# Editing a minibinder against an FHA domain-containing protein

The target is an FHA domain-containing protein.

Target sequence: MGILDNFEKGLERAVNGAFVKTFKSGLQPVEIAAQLRRELDTHAAVVDRDLILVPNSFTLRVSRADAERMASIGTALTDQLRQAVEKHASSQGYQFAGVVQVGFREDDAVSEGVLEIDSRTAEGSVTWMPVVDVAGTRHPLPVGRTVIGRGSDADITVDDPGTSRRHVEIAWDGSRAQVRDLGSTNGSELNGAPVTKAPLPPESVIRIGRTAITFRVVPQATEERGGRGTRGQRHDDGFWGAS

Starting binder: SSEEELFAKMRMLIFMGMQNDEMPEELKAEMQEFHDKVKAGELSDEEAMRQGMRFVREVLKFMKEQNQ

Modelled complex:
């Protein structure tokens, strides 16, 4: 992208000792994501044999200097942090009691470069939804079998001449997924290894031809008999910014 | 202010790269090691600047390839 090229050249001209100093002393987004993942792990509570509940509301208390840095990035940061929390929970089999919310708060008692997280469980309906991400598109998986391939009769059609018309099948039984190669010409890989039939853990990557298929189990906020929204589309984002 | 905006974008770019499953794991491991060394004061300012720019270029290259 032309804008990113100009960004790179601008950054090269601006990089100096001040950049290194602020990197060393300031709080970084990657550190925030790491501490949020740890917050999930340390507050995970086994509620039932198959239910591990974690907090879903996070207040990130930071110094004024760090708050200003985070504000200059904008809502894209909190969106990515929410996604990081959701991704970690999915991979660990954690569940949320409500929509994940992440927000910053300036706190005089917090030193520059330090993060304090206040987490809590805020009630709301959450349904865990199995999905596959294919070519930048997220596809919900129903209970049952989903066929992926080049053919128009596949449930998910990929534009990849290196795939068979019906290449792989993902079976979801409501709690576990399984992948099966349907006798494809070029074969299938699961996490870099050839596969014919195998369990499909969350965050696994299936490769067919040049196409990567990422299986995830993501939280979905369940609206109380609410109106119907457009599927897969960004909607009301009132849970950010205003507070 | 202009420099702060550039640095903010750089931080976000690195974070997005680290979050991306399609990013090579070897590159993500190198980026994490770099981050840790800078925070520990184990790199000179010159080396930190050089390596930081290297990783920015790697992430930008990857994002351009994904865009087509």
């Amino acid at each position: 992208m032309g804008i990113l090229d100009n960004f790179e050249k601008g950054l090269e001209r601006a990089v100096n000792g001040a950049f290194v100093k602020t990197f060393k002393s300031g709080l970084q987004p990657v550190e925030i994501a790491a501490q949020l993942r740890r917050e999930l792990d340390t507050h995970a509570a086994v509620v039932d044999r198959d239910l591990i509940l974690v907090p879903n509301s996070f207040t990130l208390r930071v110094s004024r200097a760090d708050a200003e840095r985070m504000a200059s990035i904008g809502t894209a940061l909190t969106d990515q942090l929410r996604q990081a929390v959701e991704k970690h929970a999915s991979s660990q089999g954690y569940q949320f009691a409500g929509v994940v919310q992440v927000g910053f708060r300036e706190d005089d008692a917090v030193s520059e470069g330090v993060l304090e997280i206040d987490s809590r469980t805020a009630e709301g309906s959450v349904t865990w939804m199995p999905v596959v991400d294919v070519a930048g598109t997220r596809h919900p998986l129903p209970v049952g079998r989903t066929v992926i391939g080049r053919g128009s009769d596949a449930d998910i059609t990929v534009d990849d001449p290196g795939t068979s018309r019906r290449h792989v099948e993902i079976a979801w039984d409501g709690s576990r997924a399984q992948v099966r190669d349907l006798g494809s010409t070029n074969g299938s890989e699961l996490n870099g290894a050839p596969v014919t039939k195998a369990p499909l853990p969350p965050e696994s990557v299936i490769r067919i031809g040049r196409t990567a298929i990422t299986f995830r189990v993501v939280p979905q906020a369940t609206e109380e008999r609410g109106g119907r929204g457009t599927r897969g589309q960004r909607h009301d984002d009132g849970f950010w910014g205003a507070s | 202010s202009s420099e702060e905006e550039l640095f903010a974008k750089m931080r976000m770019l690195i974070f997005m790269g680290m979050q991306n499953d399609e990013m090579p794991e070897e590159l993500k491991a190198e980026m994490q090691e770099f981050h840790d060394k800078v925070k520990a004061g184990e790199l000179s300012d010159e080396e930190a600047m050089r390596q930081g720019m290297r990783f920015v270029r790697e992430v930008l290259k990857f994002m351009k390839e994904q865009n087509q």

Every structure and binding outcome here comes from computation, not measurement.

## Trial 1: R11Q

The binder's R11, in helix 1, rests against target P29, with its positive charge near that of target R69. Relative to the starting design, R11Q makes the predicted interaction neither stronger nor weaker.

Glutamine keeps the P29 contact and hydrogen-bonds to target Q28. Any relief of charge repulsion may be offset by the loss of arginine's reach. The starting design remains the running best.

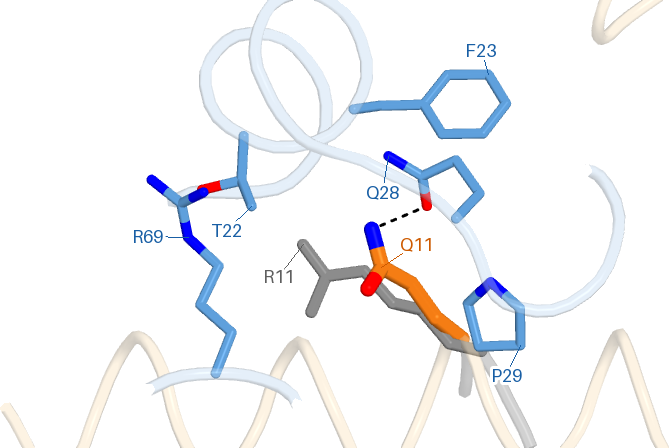
R11Q, with the old side chain gray, the new one orange, and target residues including Q28, P29 and R69 blue. Each close-up shows one of several predicted models, with close polar atoms joined by dashes; a bond that most other predictions lack is treated as absent in the text.

## Trial 2: M10L, F15Q and D21Q

Binder M10 touches target L11 and F19, while binder D21 forms a salt bridge with target K87. Binder F15 sits among target P29, V30, A33, L77, Q80 and L81. With these edits, the complex is expected to be less stable.

The variant cannot be placed reliably and is dropped. A polar glutamine plausibly suits F15's largely hydrophobic site poorly, but the edits' effects cannot be separated.

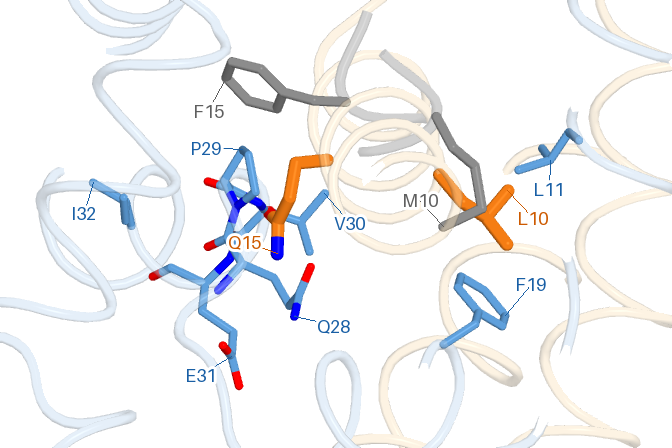
F15Q and M10L, overlaid on the earlier pose, with target L11, F19, P29 and V30.

## Trial 3: L6I, K39Y and A48R

Binder L6 touches target F7 and G10, and binder A48 touches target V20. Binder K39 hydrogen-bonds to the target backbone at K24 and G26 and pairs with target E31. Under these edits, predicted affinity goes down.

No dependable binding geometry emerges. Tyrosine cannot keep lysine's salt bridge, and arginine may crowd alanine's site, though any of the edits could be responsible. None is kept.

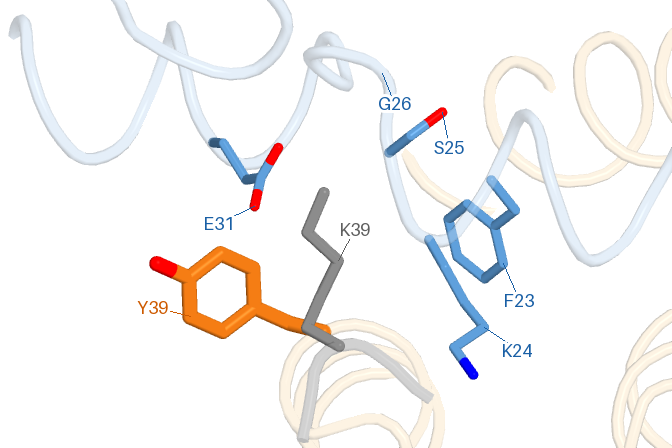
K39Y, overlaid on the earlier pose, with target K24, G26 and E31.

## Trial 4: M53P

Binder M53, in helix 3, lies against target L11, E12 and V15. Relative to the running best, M53P is predicted to make a poorer binder.

Its new contacts are uncertain. Proline lacks the backbone NH that a helix uses for hydrogen bonding, so it probably distorts helix 3 while also removing a long nonpolar side chain. M53 stays.

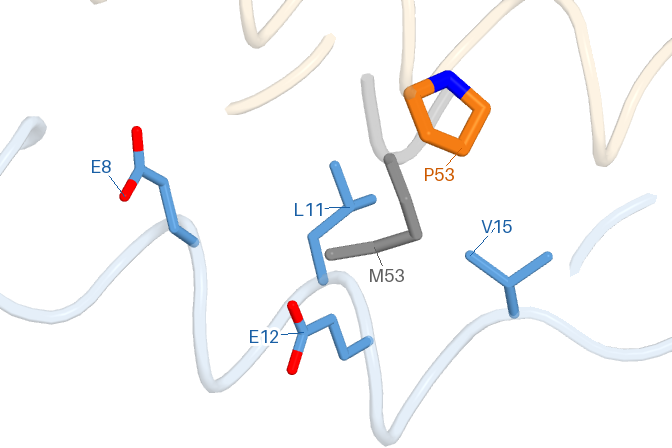
M53P with target E8, L11, E12 and V15.

## Trial 5: M12F

Binder M12, in helix 1, contacts target I73, A76, L77 and Q80. In the M12F variant, the modelled interaction is greatly strengthened.

Phenylalanine keeps those partners and adds target W240, although binder K9, K39 and M53 lose contacts. A broad, rigid ring likely fills this hydrophobic site better than flexible methionine. The variant becomes the running best.

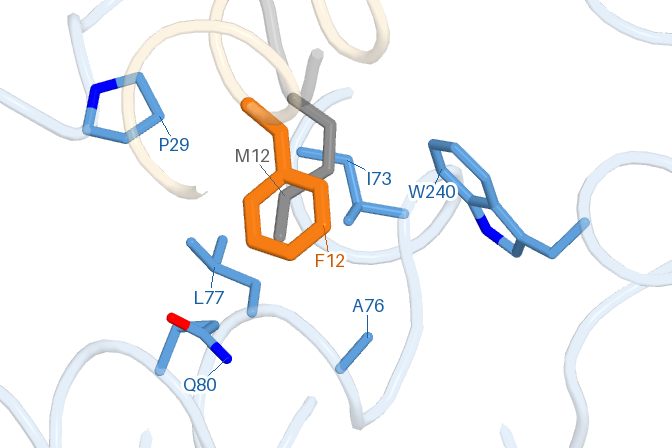
M12F with target I73, A76, L77, Q80 and W240.

## Trial 6: M49Y

Binder M49, in helix 3, now touches target L11 and F19. Relative to the running best, M49Y makes the predicted interaction stronger.

Tyrosine retains both and reaches target V15, while binder D45 gains a hydrogen bond to the backbone of target G17. The ring probably covers this nonpolar surface more fully. M49Y is carried forward.

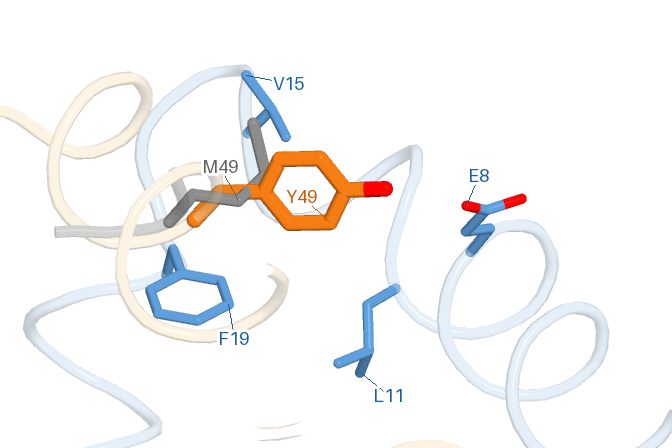
M49Y with target E8, L11, V15 and F19.

## Trial 7: E3D, K9R and F12R

In helix 1, binder E3 grazes target G10, L11 and A14, and binder K9 lies along target F7, F239 and W240. Binder F12 occupies the site around target I73 and L77. If the binder acquires these edits, the complex is expected to be far less stable.

The prediction settles on no trustworthy arrangement. Burying a charge at position 12 is a likely cause, though it is not tested alone. The edits are discarded.

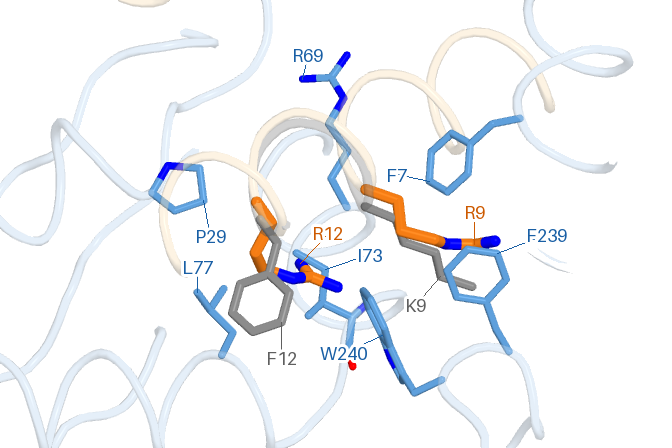
F12R and K9R, overlaid on the earlier pose, with target F7, I73, L77, F239 and W240.

## Trial 8: F7I

Binder F7, in helix 1, contacts target L11, A14, F19, T22 and F23. Under F7I, computed affinity goes down.

Isoleucine loses A14, and neighbouring binder A8 loses target R69 and I73. In this version of the binder, the smaller, branched side chain may seat the helix less snugly. The running best is unchanged.

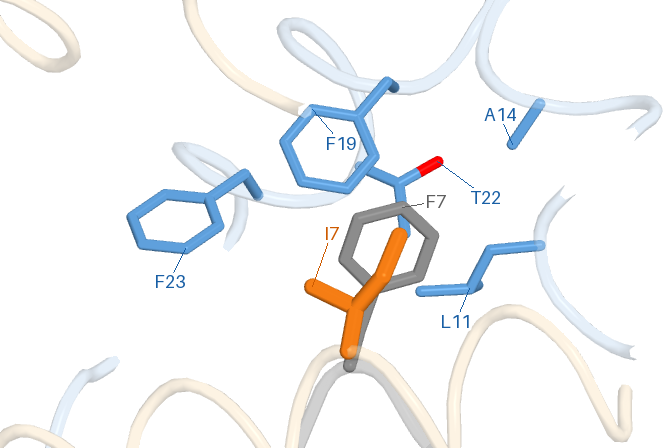
F7I with target L11, A14, F19, T22 and F23.

## Trial 9: E46K

Binder E46, in helix 3, touches target V15. Relative to the running best, E46K is predicted to make an equivalent binder.

Lysine only brushes V15. Tolerance of a charge reversal suggests a position at the edge of the interface. The edit is not adopted.

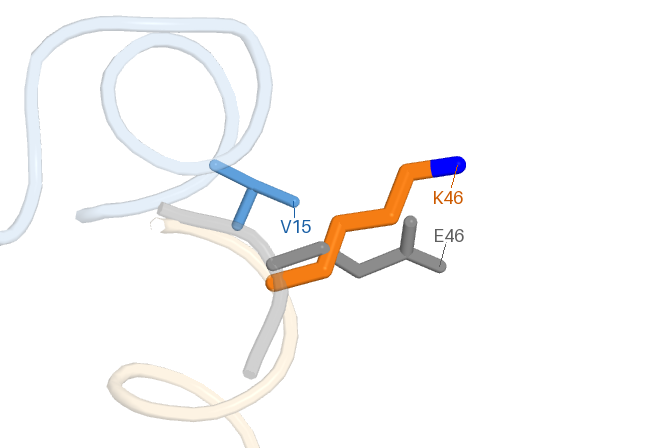
E46K with target V15.

## Trial 10: R11Q

Binder R11 now hydrogen-bonds to the target backbone at T22 and F23. It lies against target F23, G26, Q28 and P29, still near R69. In the R11Q variant, the modelled interaction is greatly weakened.

Glutamine touches only F23 and Q28, and the backbone bonds disappear. Arginine lacked those bonds in trial 1, which may explain why the same edit was neutral there. The variant is set aside.

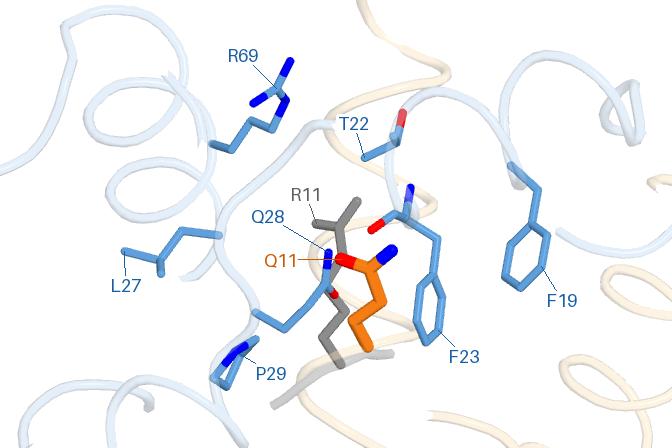
R11Q with target T22, F23, Q28, P29 and R69.

## Trial 11: F7I, R11Q and F34Y

Binder F7 and R11 both engage target T22 and F23, and binder F34 meets the same F23 from helix 2. Relative to the running best, these edits together make the predicted interaction stronger.

Binder I7 contacts target F19, T22 and F23, binder Q11 hydrogen-bonds to the F23 backbone, and binder Y34 stays against F23. Binder E3, E4 and K9 gain contacts with target A14, T22 and S72, respectively.

F7I and R11Q each lower predicted affinity alone, so the residues may be settling jointly around F23. F34Y is never tested alone and cannot take the credit. All three are carried forward.

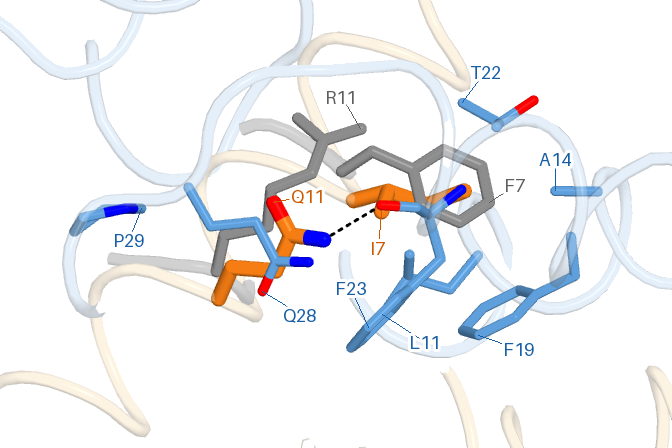
R11Q and F7I with target F19, T22, F23 and Q28.

## Trial 12: F15V

Binder F15, in helix 1, nestles among target P29, V30, A33 and L81. With F15V, the complex is expected to be much less stable.

The variant's placement is unreliable, but valine is probably too short to span this site, despite being hydrophobic. F15 stays.

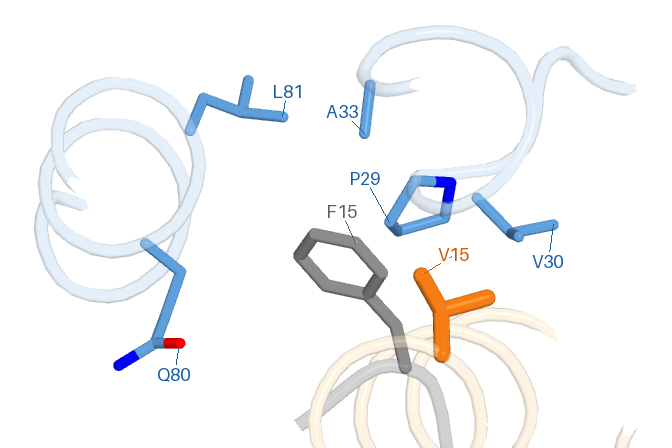
F15V, overlaid on the earlier pose, with target P29, V30, A33 and L81.

## Trial 13: E5D, F15M and V38L

Binder E5 touches target S72 and bonds to the backbone of target S243. Binder F15 fills the site just described, and binder V38 contacts target V20 and F23. Under these edits, predicted affinity falls sharply.

The binder shifts, with its D5 losing S243 and its L38 losing V20. Binder M15 trades target A33 and L81 for L77 and Q80. This fits a preference for a ring at position 15, though the other edits may contribute. None is retained.

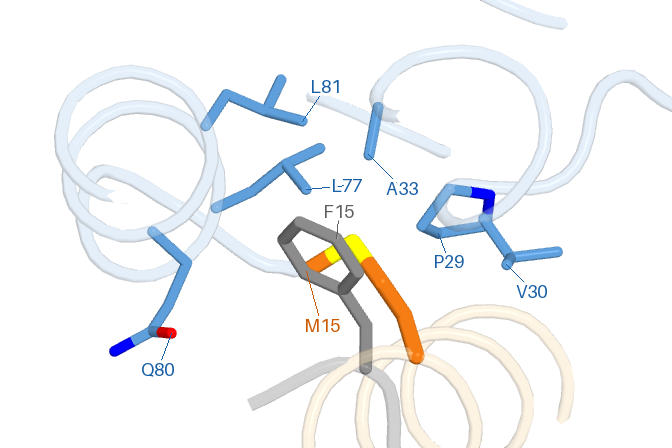
F15M with target P29, V30, A33, L77, Q80 and L81.

## Trial 14: D45F

Binder D45, in helix 3, hydrogen-bonds to the target backbone at G17 and V20 and touches target F19. Relative to the running best, D45F is predicted to make a far poorer binder.

No clear binding mode is found. Phenylalanine's side chain cannot make those bonds and may be too bulky beside the target loop. D45 stays.

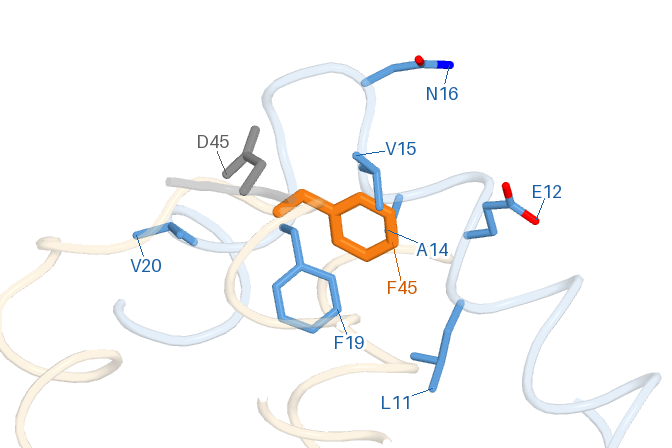
D45F, overlaid on the earlier pose, with target V15, N16, F19 and V20.

## Trial 15: Q11M, F12I and E46Y

Binder Q11 bonds to the backbone of target F23, and binder E46 skims target V15. Binder F12 contacts target P29, I73, A76, L77, Q80 and F239. In this variant, the modelled interaction is greatly weakened.

Binder M11 loses the hydrogen bond, I12 keeps only target P29 and L77, and binder Y46 finds no consistent partner. The lost bond and emptier hydrophobic site may both matter. The edits are dropped.

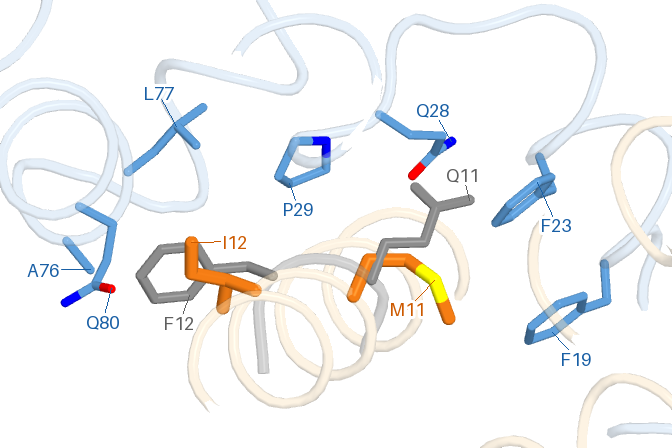
F12I and Q11M with target F23, P29, A76, L77 and Q80.

## The final design

The overall best comes from trial 11 and carries F7I, R11Q, M12F, F34Y and M49Y. It is predicted to bind far better than the starting design, and its interface is modelled with confidence.

Final binder: SSEEELIAKMQFLIFMGMQNDEMPEELKAEMQEYHDKVKAGELSDEEAYRQGMRFVREVLKFMKEQNQ

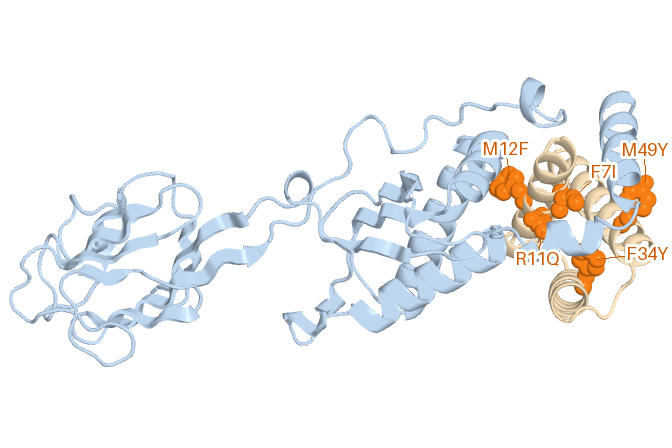
The final complex, with the target pale blue, the binder pale orange, and side chains that differ from the start as orange spheres.

## What this target wants

The predictions favor aromatic side chains on the target's hydrophobic surfaces: binder F12 against target I73 and L77, binder F15 among target P29, V30, A33 and L81, and binder Y49 over target L11, V15 and F19.

They also favor polar side chains that bond to the target backbone, namely aspartate at binder position 45 and, depending on its neighbours, arginine or glutamine at 11. Binder positions 7, 11 and 34 surround target F23 and are best judged together, whereas position 46 accepts either charge.

The predictions argue against shrinking binder F15, putting proline at 53 in helix 3, or replacing D45 with a bulky nonpolar residue. Less directly, the combined edits warn against a charged or smaller side chain at position 12.